# Nanobody swaps against Cystatin-A

The target is Cystatin-A from Lates.

Target sequence: MSGFSPEKLADENVQRICDQAKAEVEKTTSKTYEEFTAVKYKEQSGAGQTFIIKVRVDNWIHLSVYKNPSGKIMLNGVQQDKNKPDSIEPF

Starting nanobody, with both chains numbered sequentially: QVKLEESGGGSVQTGGSLRLTCAASGRTSSIGTMGWFRQAPGKEREFVSGIVWAGGNTGYADSVKGRFTISRDNAKNTVDLQMNSLKPEDTAIYYCAAARYIRLNYKESDFDYWGQGTQVTVSS

Predicted starting complex, target first:
Amino acid sequence: MSGFSPEKLADENVQRICDQAKAEVEKTTSKTYEEFTAVKYKEQSGAGQTFIIKVRVDNWIHLSVYKNPSGKIMLNGVQQDKNKPDSIEPF
Amino acid sequence: QVKLEESGGGSVQTGGSLRLTCAASGRTSSIGTMGWFRQAPGKEREFVSGIVWAGGNTGYADSVKGRFTISRDNAKNTVDLQMNSLKPEDTAIYYCAAARYIRLNYKESDFDYWGQGTQVTVSS
């Protein structure tokens, strides 16, 4: 739990963050995703915000995304081959 | 289990070049990211360079940008670090490391597997 919120349902704002990260996710995984839907997330606020986002693709992936104070999105990592019930864990 | 073995270390004069190779064996399908770290005597181990296995995305510490180049060969399960324009400050033990997930911020604690290290010495 290390300062991250409980799991929350994704909203329009979190989906927007995912959409901004999508191109880099596709590049790093060498995959193209038709579905890319945020479903749940955890967040930690500090100088900027860190989001751990559960995303529905053909299967499930989790993203670690940092949004700095000026609103710039940076992808920190991707966990692939997750399952729907897998808990969101900070990374 | 993933086993990492470094090679290519040695001694070189300032301005010289060396190429390090890290060979991965074992359960290599689980590798998401490979990296090089180094530790000089009396100092903490620090990030040098990293590469995402699938996508080939690279990262470099500011101190080595423009001088070092990381590359991978997925068929051979190797990662190379070409080190040019070497300085005495580059003297260290260089460690190959691997992480199970894609890591773009290259934190040392995220790397699950480590090699034994290879010495690089740069003389004046």

Every structure and binding effect described here is computed, and none has been measured.

## CDR3 positions 102 and 109

Trial 1. The starting nanobody is the first template, the design to which swaps are applied. Its I102 rests against target T28, T29 and V78 and shares a backbone hydrogen bond with V78. What does I102→T do?

Result: Predicted affinity decreases sharply, and the swap is dropped. The model cannot place the binder reliably. Threonine keeps isoleucine's branched shape but is smaller and more polar, so it probably fills this nonpolar contact poorly.

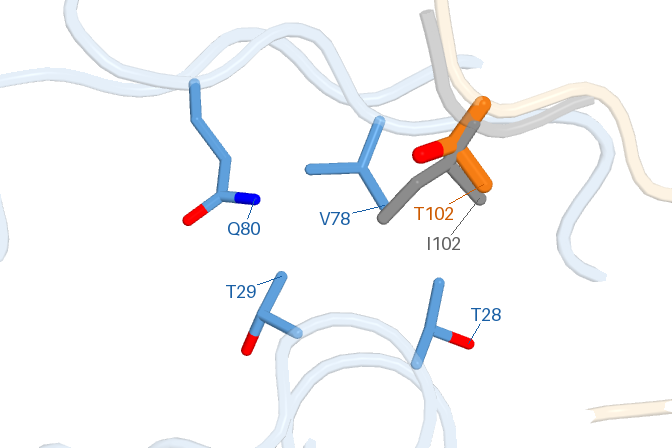
Binder swap I102→T near target T28, T29 and V78, with the old side chain gray, the new one orange and target residues blue. These views use one predicted model apiece and draw its polar contacts as dashes; a bond that most other predictions lack is treated as absent in the text.

Trial 2. Binder S109 has no consistent contact with the target. How does S109→A compare with the template?

Result: Computed binding is essentially unchanged, and serine stays. Alanine makes no lasting contact either, so the lost hydroxyl appears to have no role at the interface.

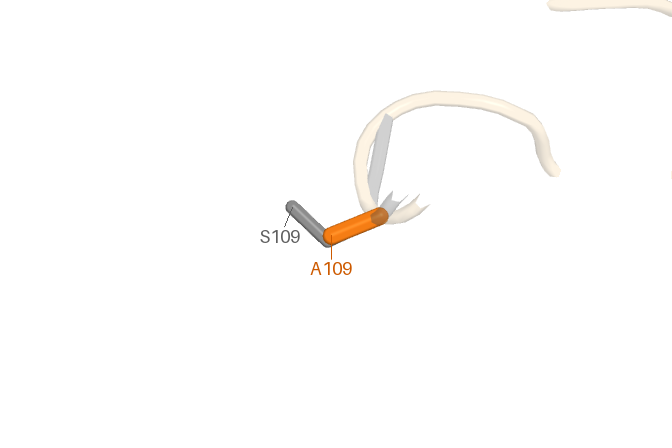
Binder swap S109→A, with no target residue close enough to draw.

## CDR2 and CDR3 around the target's helix

Trial 3. In CDR2, G55 shares a backbone hydrogen bond with target T28, and N57 leans on the same helix residue. In CDR3, N105 only grazes target N76. What follows from G55→S, N57→V and N105→R together?

Result: This design is predicted to bind much better and becomes the template. S55 lies against T28 and hydrogen-bonds to its backbone, while V57 covers target K27 and T28. R105 rests on N76 and hydrogen-bonds to the backbone of target L75. Binder A54 loses a backbone hydrogen bond to target S30. Closer contact with both helix and strand probably outweighs that loss, though this trial cannot divide the credit among the swaps.

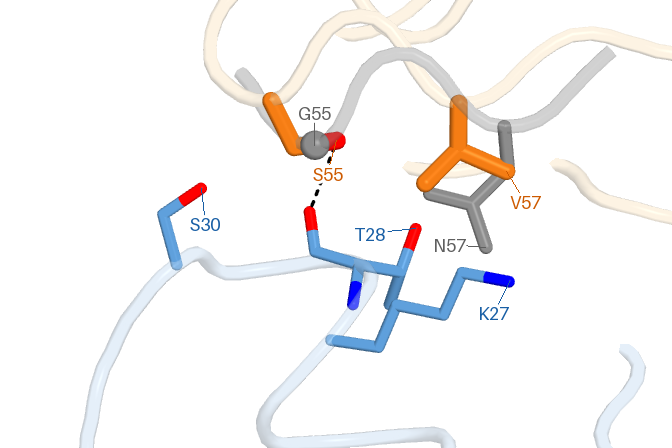
Binder swaps G55→S and N57→V beside target K27, T28 and S30.

Trial 4. Binder A54 now just brushes target S30, R103 lies against target F91, and S109 remains out of contact. What is the effect of combining A54→I, R103→N and S109→A?

Result: Predicted affinity holds about level, and none of the swaps is kept. I54 meets target T29, N103 gives up F91 for a faint touch on target N76, and A109 contacts nothing consistently. Binder Y101 picks up a contact with F91. The swaps could each be neutral, or a gain could be cancelling a loss.

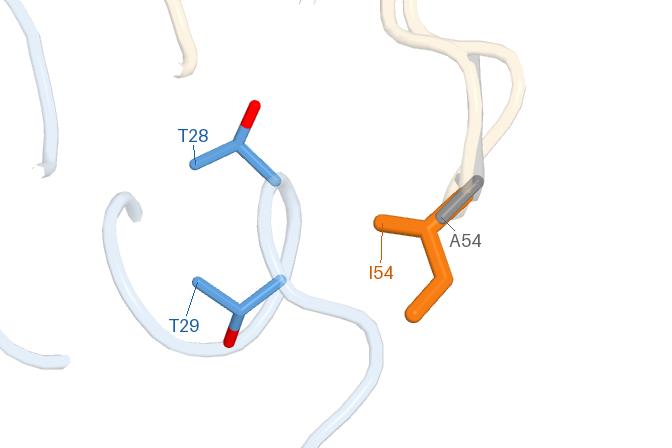
Binder swap A54→I beside target T28 and T29.

Trial 5. Binder S55 sits against target T28 and hydrogen-bonds to its backbone. How does the design respond to S55→Y?

Result: The swap is expected to reduce affinity greatly, so serine remains. No dependable binding arrangement emerges. Tyrosine also has a hydroxyl, but carries it at the far end of a large ring, which probably cannot fit where serine approaches the helix backbone.

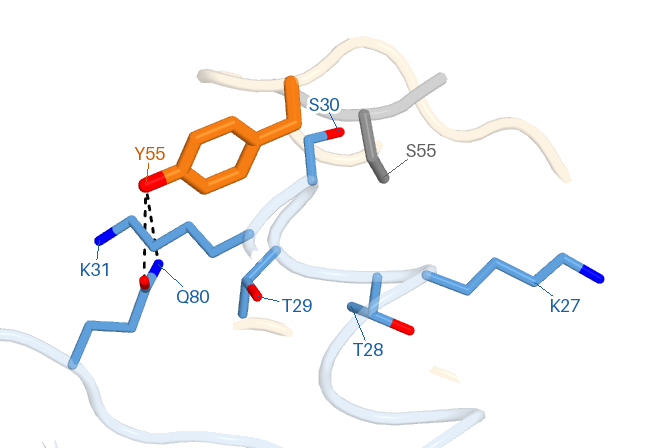
Binder swap S55→Y near target K27, T28, T29 and S30.

Trial 6. Binder S55 contacts target T28, Y101 lies against Q79, and I102 bridges T28, T29 and V78. What happens with S55→F, Y101→D and I102→L?

Result: Computed binding goes down steeply, and the template stands. The complex is too uncertain for contacts to be assigned. Phenylalanine may crowd position 55 as tyrosine seems to, but replacing a ring with an acid at 101 or reshaping 102 could also be responsible.

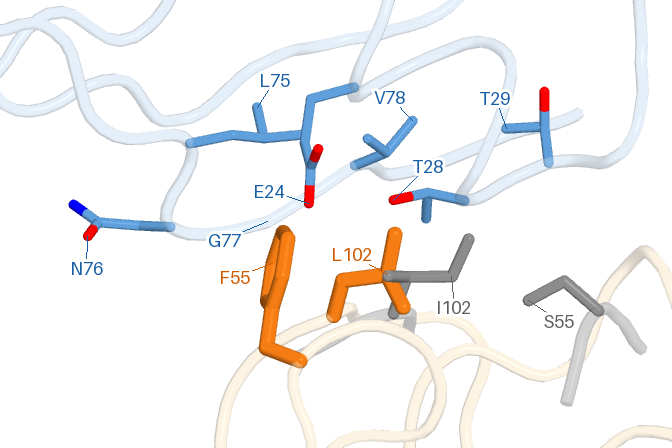
Binder swaps I102→L and S55→F near target T28, T29 and V78.

## CDR3 along the target's strand

Trial 7. Binder I102 still touches target T28, T29 and V78, with its backbone bonded to V78. What does I102→T do now that the template carries S55, V57 and R105?

Result: Once again the design is predicted to bind far worse, and isoleucine is retained. The binder has no well-defined placement. The added contacts elsewhere do not seem to make up for a smaller, polar side chain between helix and strand.

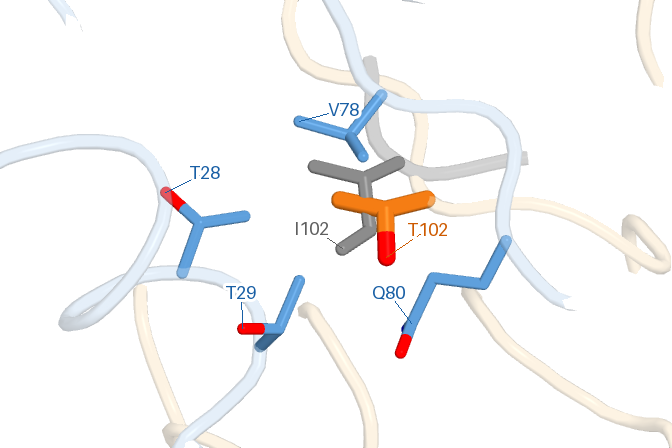
Binder swap I102→T near target T28, T29, V78 and Q80.

Trial 8. Binder Y101 rests against target Q79. What comes of Y101→K?

Result: The swap is expected to hurt badly and is set aside. The model finds no trustworthy complex. A flexible lysine lacks the flat surface that tyrosine offers Q79, and its positive charge may be unwelcome near target K82.

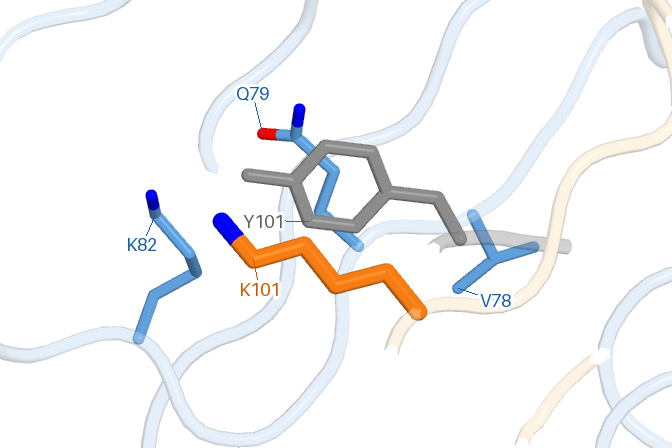
Binder swap Y101→K near target V78, Q79 and K82.

Trial 9. Binder Y101 touches target Q79. L104 nestles against T28, L75 and N76 and shares a backbone hydrogen bond with N76, while R105 contacts N76 and bonds to the L75 backbone. How do Y101→A, L104→F and R105→P fare together?

Result: There is a large decrease in predicted affinity, and all three are discarded. The binder's position is unresolved, and no single swap can be blamed. Alanine removes a ring, phenylalanine adds bulk, and proline both removes arginine's hydrogen-bond donors and constrains the backbone beside the pairing with N76.

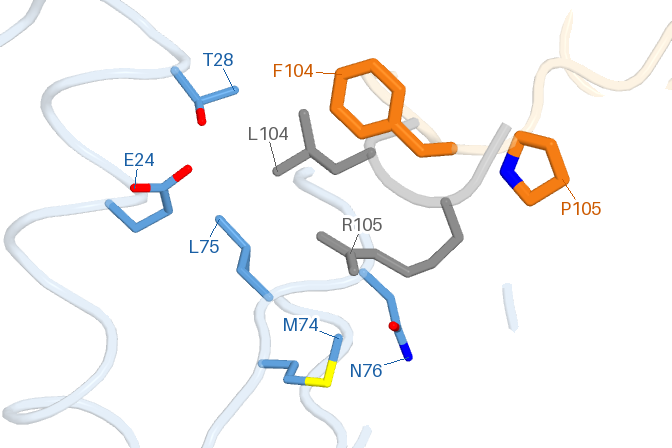
Binder swaps L104→F and R105→P near target T28, L75 and N76.

Trial 10. Binder I102 spans target T28, T29 and V78. What is the outcome of I102→L alone?

Result: Computed binding goes down by a wide margin, so I102 stays. Again no reliable complex forms in the model. Leucine matches isoleucine in size and hydrophobicity but branches one carbon farther out. Together with the threonine trials, this suggests that the site needs both isoleucine's shape and its nonpolar bulk. This swap could also be enough to explain trial 6.

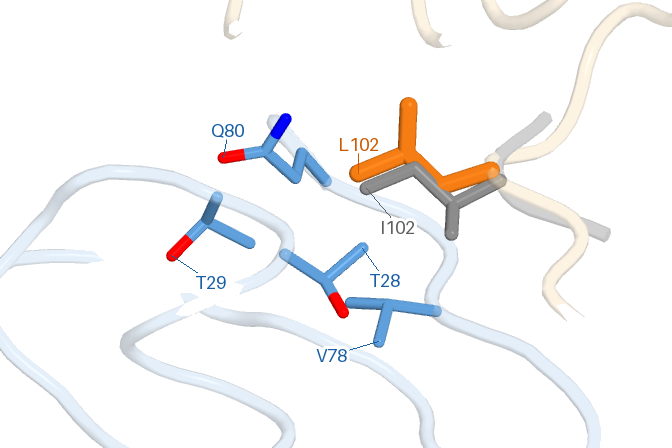
Binder swap I102→L near target T28, T29 and V78.

Trial 11. Binder R105 lies along target N76 and hydrogen-bonds to the backbone of L75. What does R105→G change?

Result: The design is predicted to bind much worse and is not kept. G105 makes only glancing contact with N76, and the bond to L75 is gone. Losing the side chain probably costs both contact surface and polar bonding, and glycine may also loosen the loop.

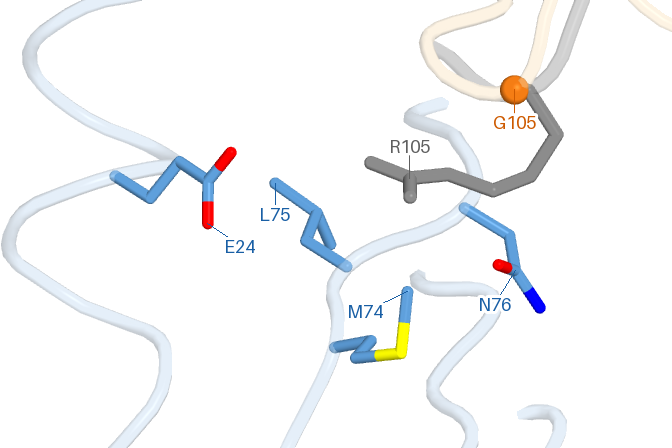
Binder swap R105→G near target E24, L75 and N76.

Trial 12. Starting from the same R105 contacts with target L75 and N76, what does R105→N, a return to the starting residue, do?

Result: Predicted affinity decreases, though less than with glycine, and arginine remains. N105 touches N76 and hydrogen-bonds to it but makes no bond to L75. A short polar side chain seems to supply only part of what arginine's length and charge offer. This reversal suggests that R105 contributed to the gain in trial 3.

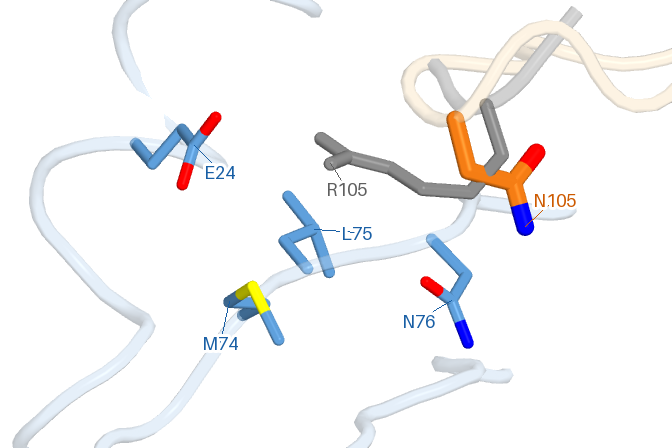
Binder swap R105→N near target E24, L75 and N76.

## CDR2 position 57

Trial 13. Binder V57 lies against target K27 and T28. What is the effect of adding a carbon with V57→I?

Result: The swap is expected to reduce affinity, and valine is kept. I57 touches the same target residues, so the contacts do not explain the loss. Extra bulk on a stiff, branched side chain may fit the helix surface less comfortably.

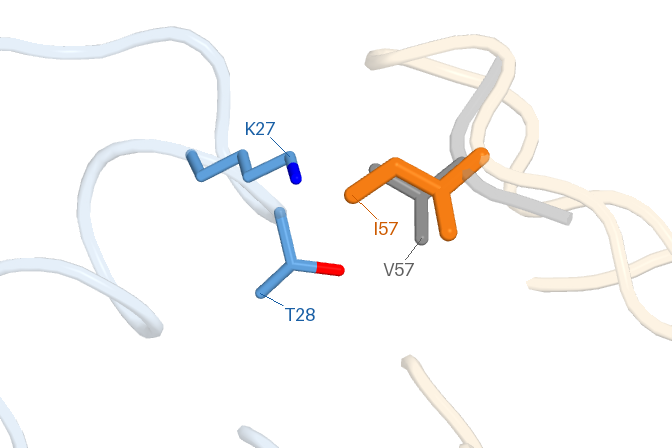
Binder swap V57→I beside target K27 and T28.

Trial 14. How does V57→Q, which puts an amide in place of valine's nonpolar contact with target K27 and T28, compare?

Result: Computed binding stays about the same, and the template is unchanged. Q57 hydrogen-bonds to T28, which plausibly offsets the lost close contact. Glutamine is longer than valine, but its flexibility may let it adapt where isoleucine cannot.

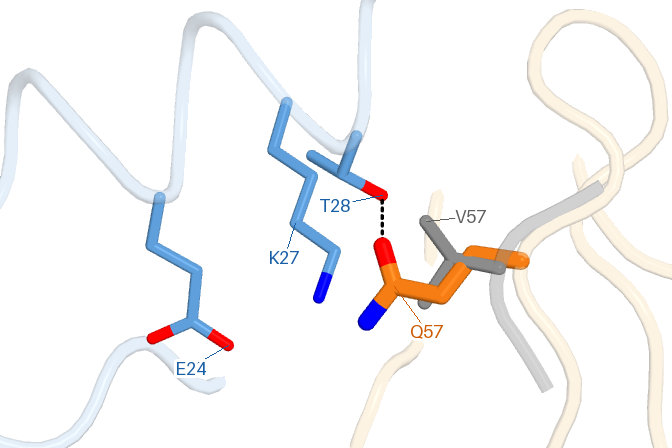
Binder swap V57→Q near target E24, K27 and T28.

Trial 15. With V57 still covering target K27 and T28, what happens on V57→R?

Result: This swap is expected to hurt severely and is dropped. The model no longer settles on a binding arrangement. Since neutral glutamine is tolerated, arginine's greater size or its positive charge beside K27 is the likely problem, even with target E24 nearby.

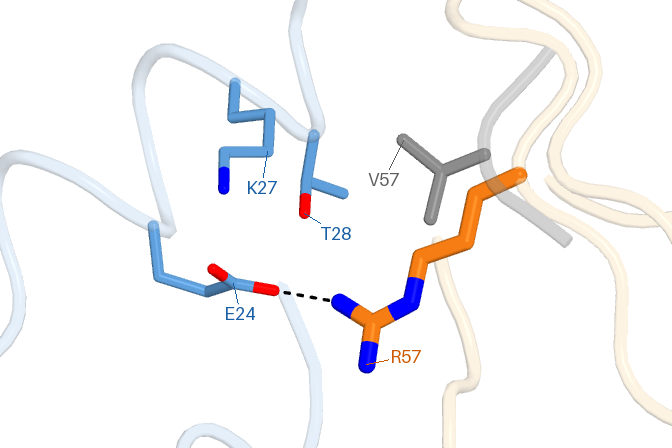
Binder swap V57→R near target E24, K27 and T28.

## CDR2 position 54 and CDR3 position 103

Trial 16. Binder A54 makes only a light contact with target S30. What does A54→I do by itself?

Result: Predicted affinity increases, and I54 enters the template. The larger side chain settles against target T29, probably adding nonpolar contact at the end of the helix. Since S109→A was neutral alone, R103→N may have masked this benefit in trial 4.

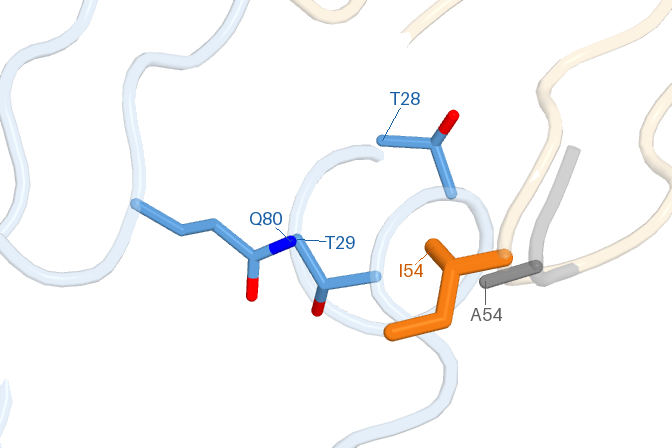
Binder swap A54→I near target T28, T29 and Q80.

Trial 17. Binder R103 lies against target F91. What follows from R103→Y?

Result: The swap is expected to enhance affinity greatly, and this design becomes the template. Y103 keeps the contact with F91 and adds a hydrogen bond to target Q79. Binder V57 also firms up its contact with T28. Tyrosine probably suits this spot because its ring complements the aromatic F91 while its hydroxyl can reach a polar partner.

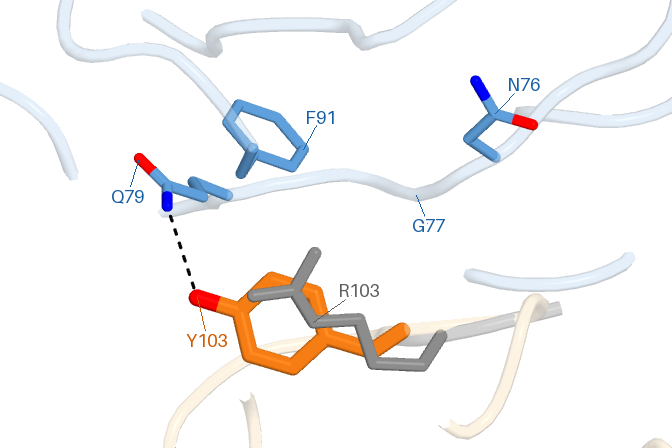
Binder swap R103→Y near target N76, Q79 and F91.

Trial 18. Binder I54 rests on target T29. How does I54→T fare?

Result: Computed binding shows little change, and isoleucine stays. T54 only skims target T28, T29 and S30, so the contacts do not explain why it does as well. Both residues branch close to the backbone, which may matter more here than hydrophobicity.

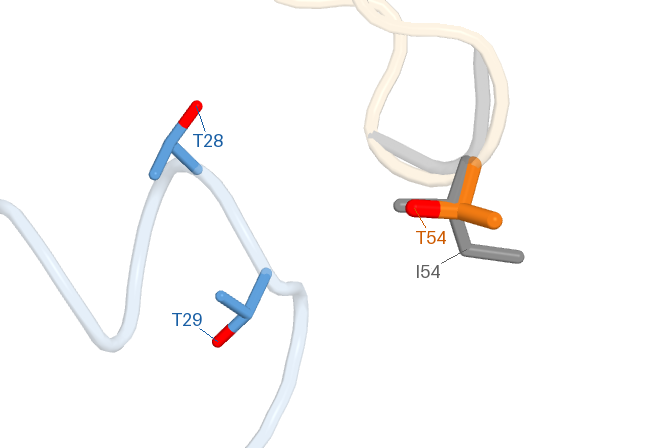
Binder swap I54→T beside target T28 and T29.

## What Cystatin-A wants from a binder

The best design is that of trial 17, which carries A54→I, G55→S, N57→V, R103→Y and N105→R. It is predicted to bind far better than the starting nanobody, and its interface is modelled with confidence.

Final sequence: QVKLEESGGGSVQTGGSLRLTCAASGRTSSIGTMGWFRQAPGKEREFVSGIVWISGVTGYADSVKGRFTISRDNAKNTVDLQMNSLKPEDTAIYYCAAARYIYLRYKESDFDYWGQGTQVTVSS

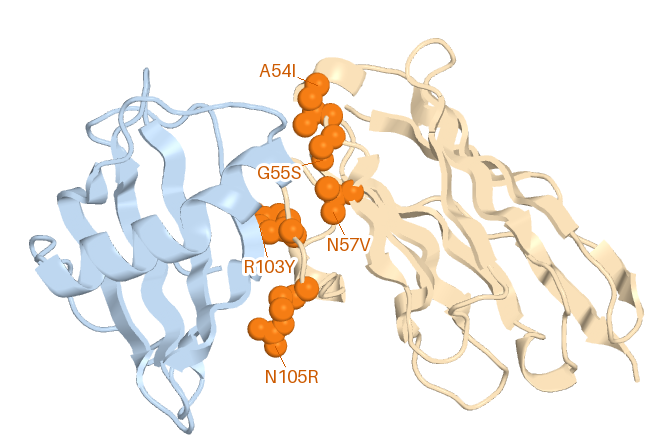
The whole final complex, with the target pale blue, the binder pale orange and side chains that differ from the start shown as orange spheres.

The predictions favor a CDR3 that runs along the target's strand, with backbone hydrogen bonds from binder I102 to V78 and from binder L104 to N76. Position 102 calls for isoleucine, wedged among target T28, T29 and V78. Tyrosine is favored at 101, against Q79, and at 103, where it touches F91 and bonds to Q79. L104 contacts target L75 and N76, although it was never varied alone. Arginine is the best residue tried at 105, and in the final model it rests on and hydrogen-bonds to N76 rather than bonding to L75.

On the helix side, the predictions favor compact CDR2 residues: isoleucine or threonine at 54 near target T29, a small serine at 55 bonded to the T28 backbone, and valine or glutamine at 57 beside K27 and T28. Alanine at binder position 109, away from the target, makes no evident difference. The changes to avoid, by these predictions, are a large ring at 55, isoleucine or arginine at 57, lysine at 101, threonine or leucine at 102, and shortening 105 to asparagine or glycine.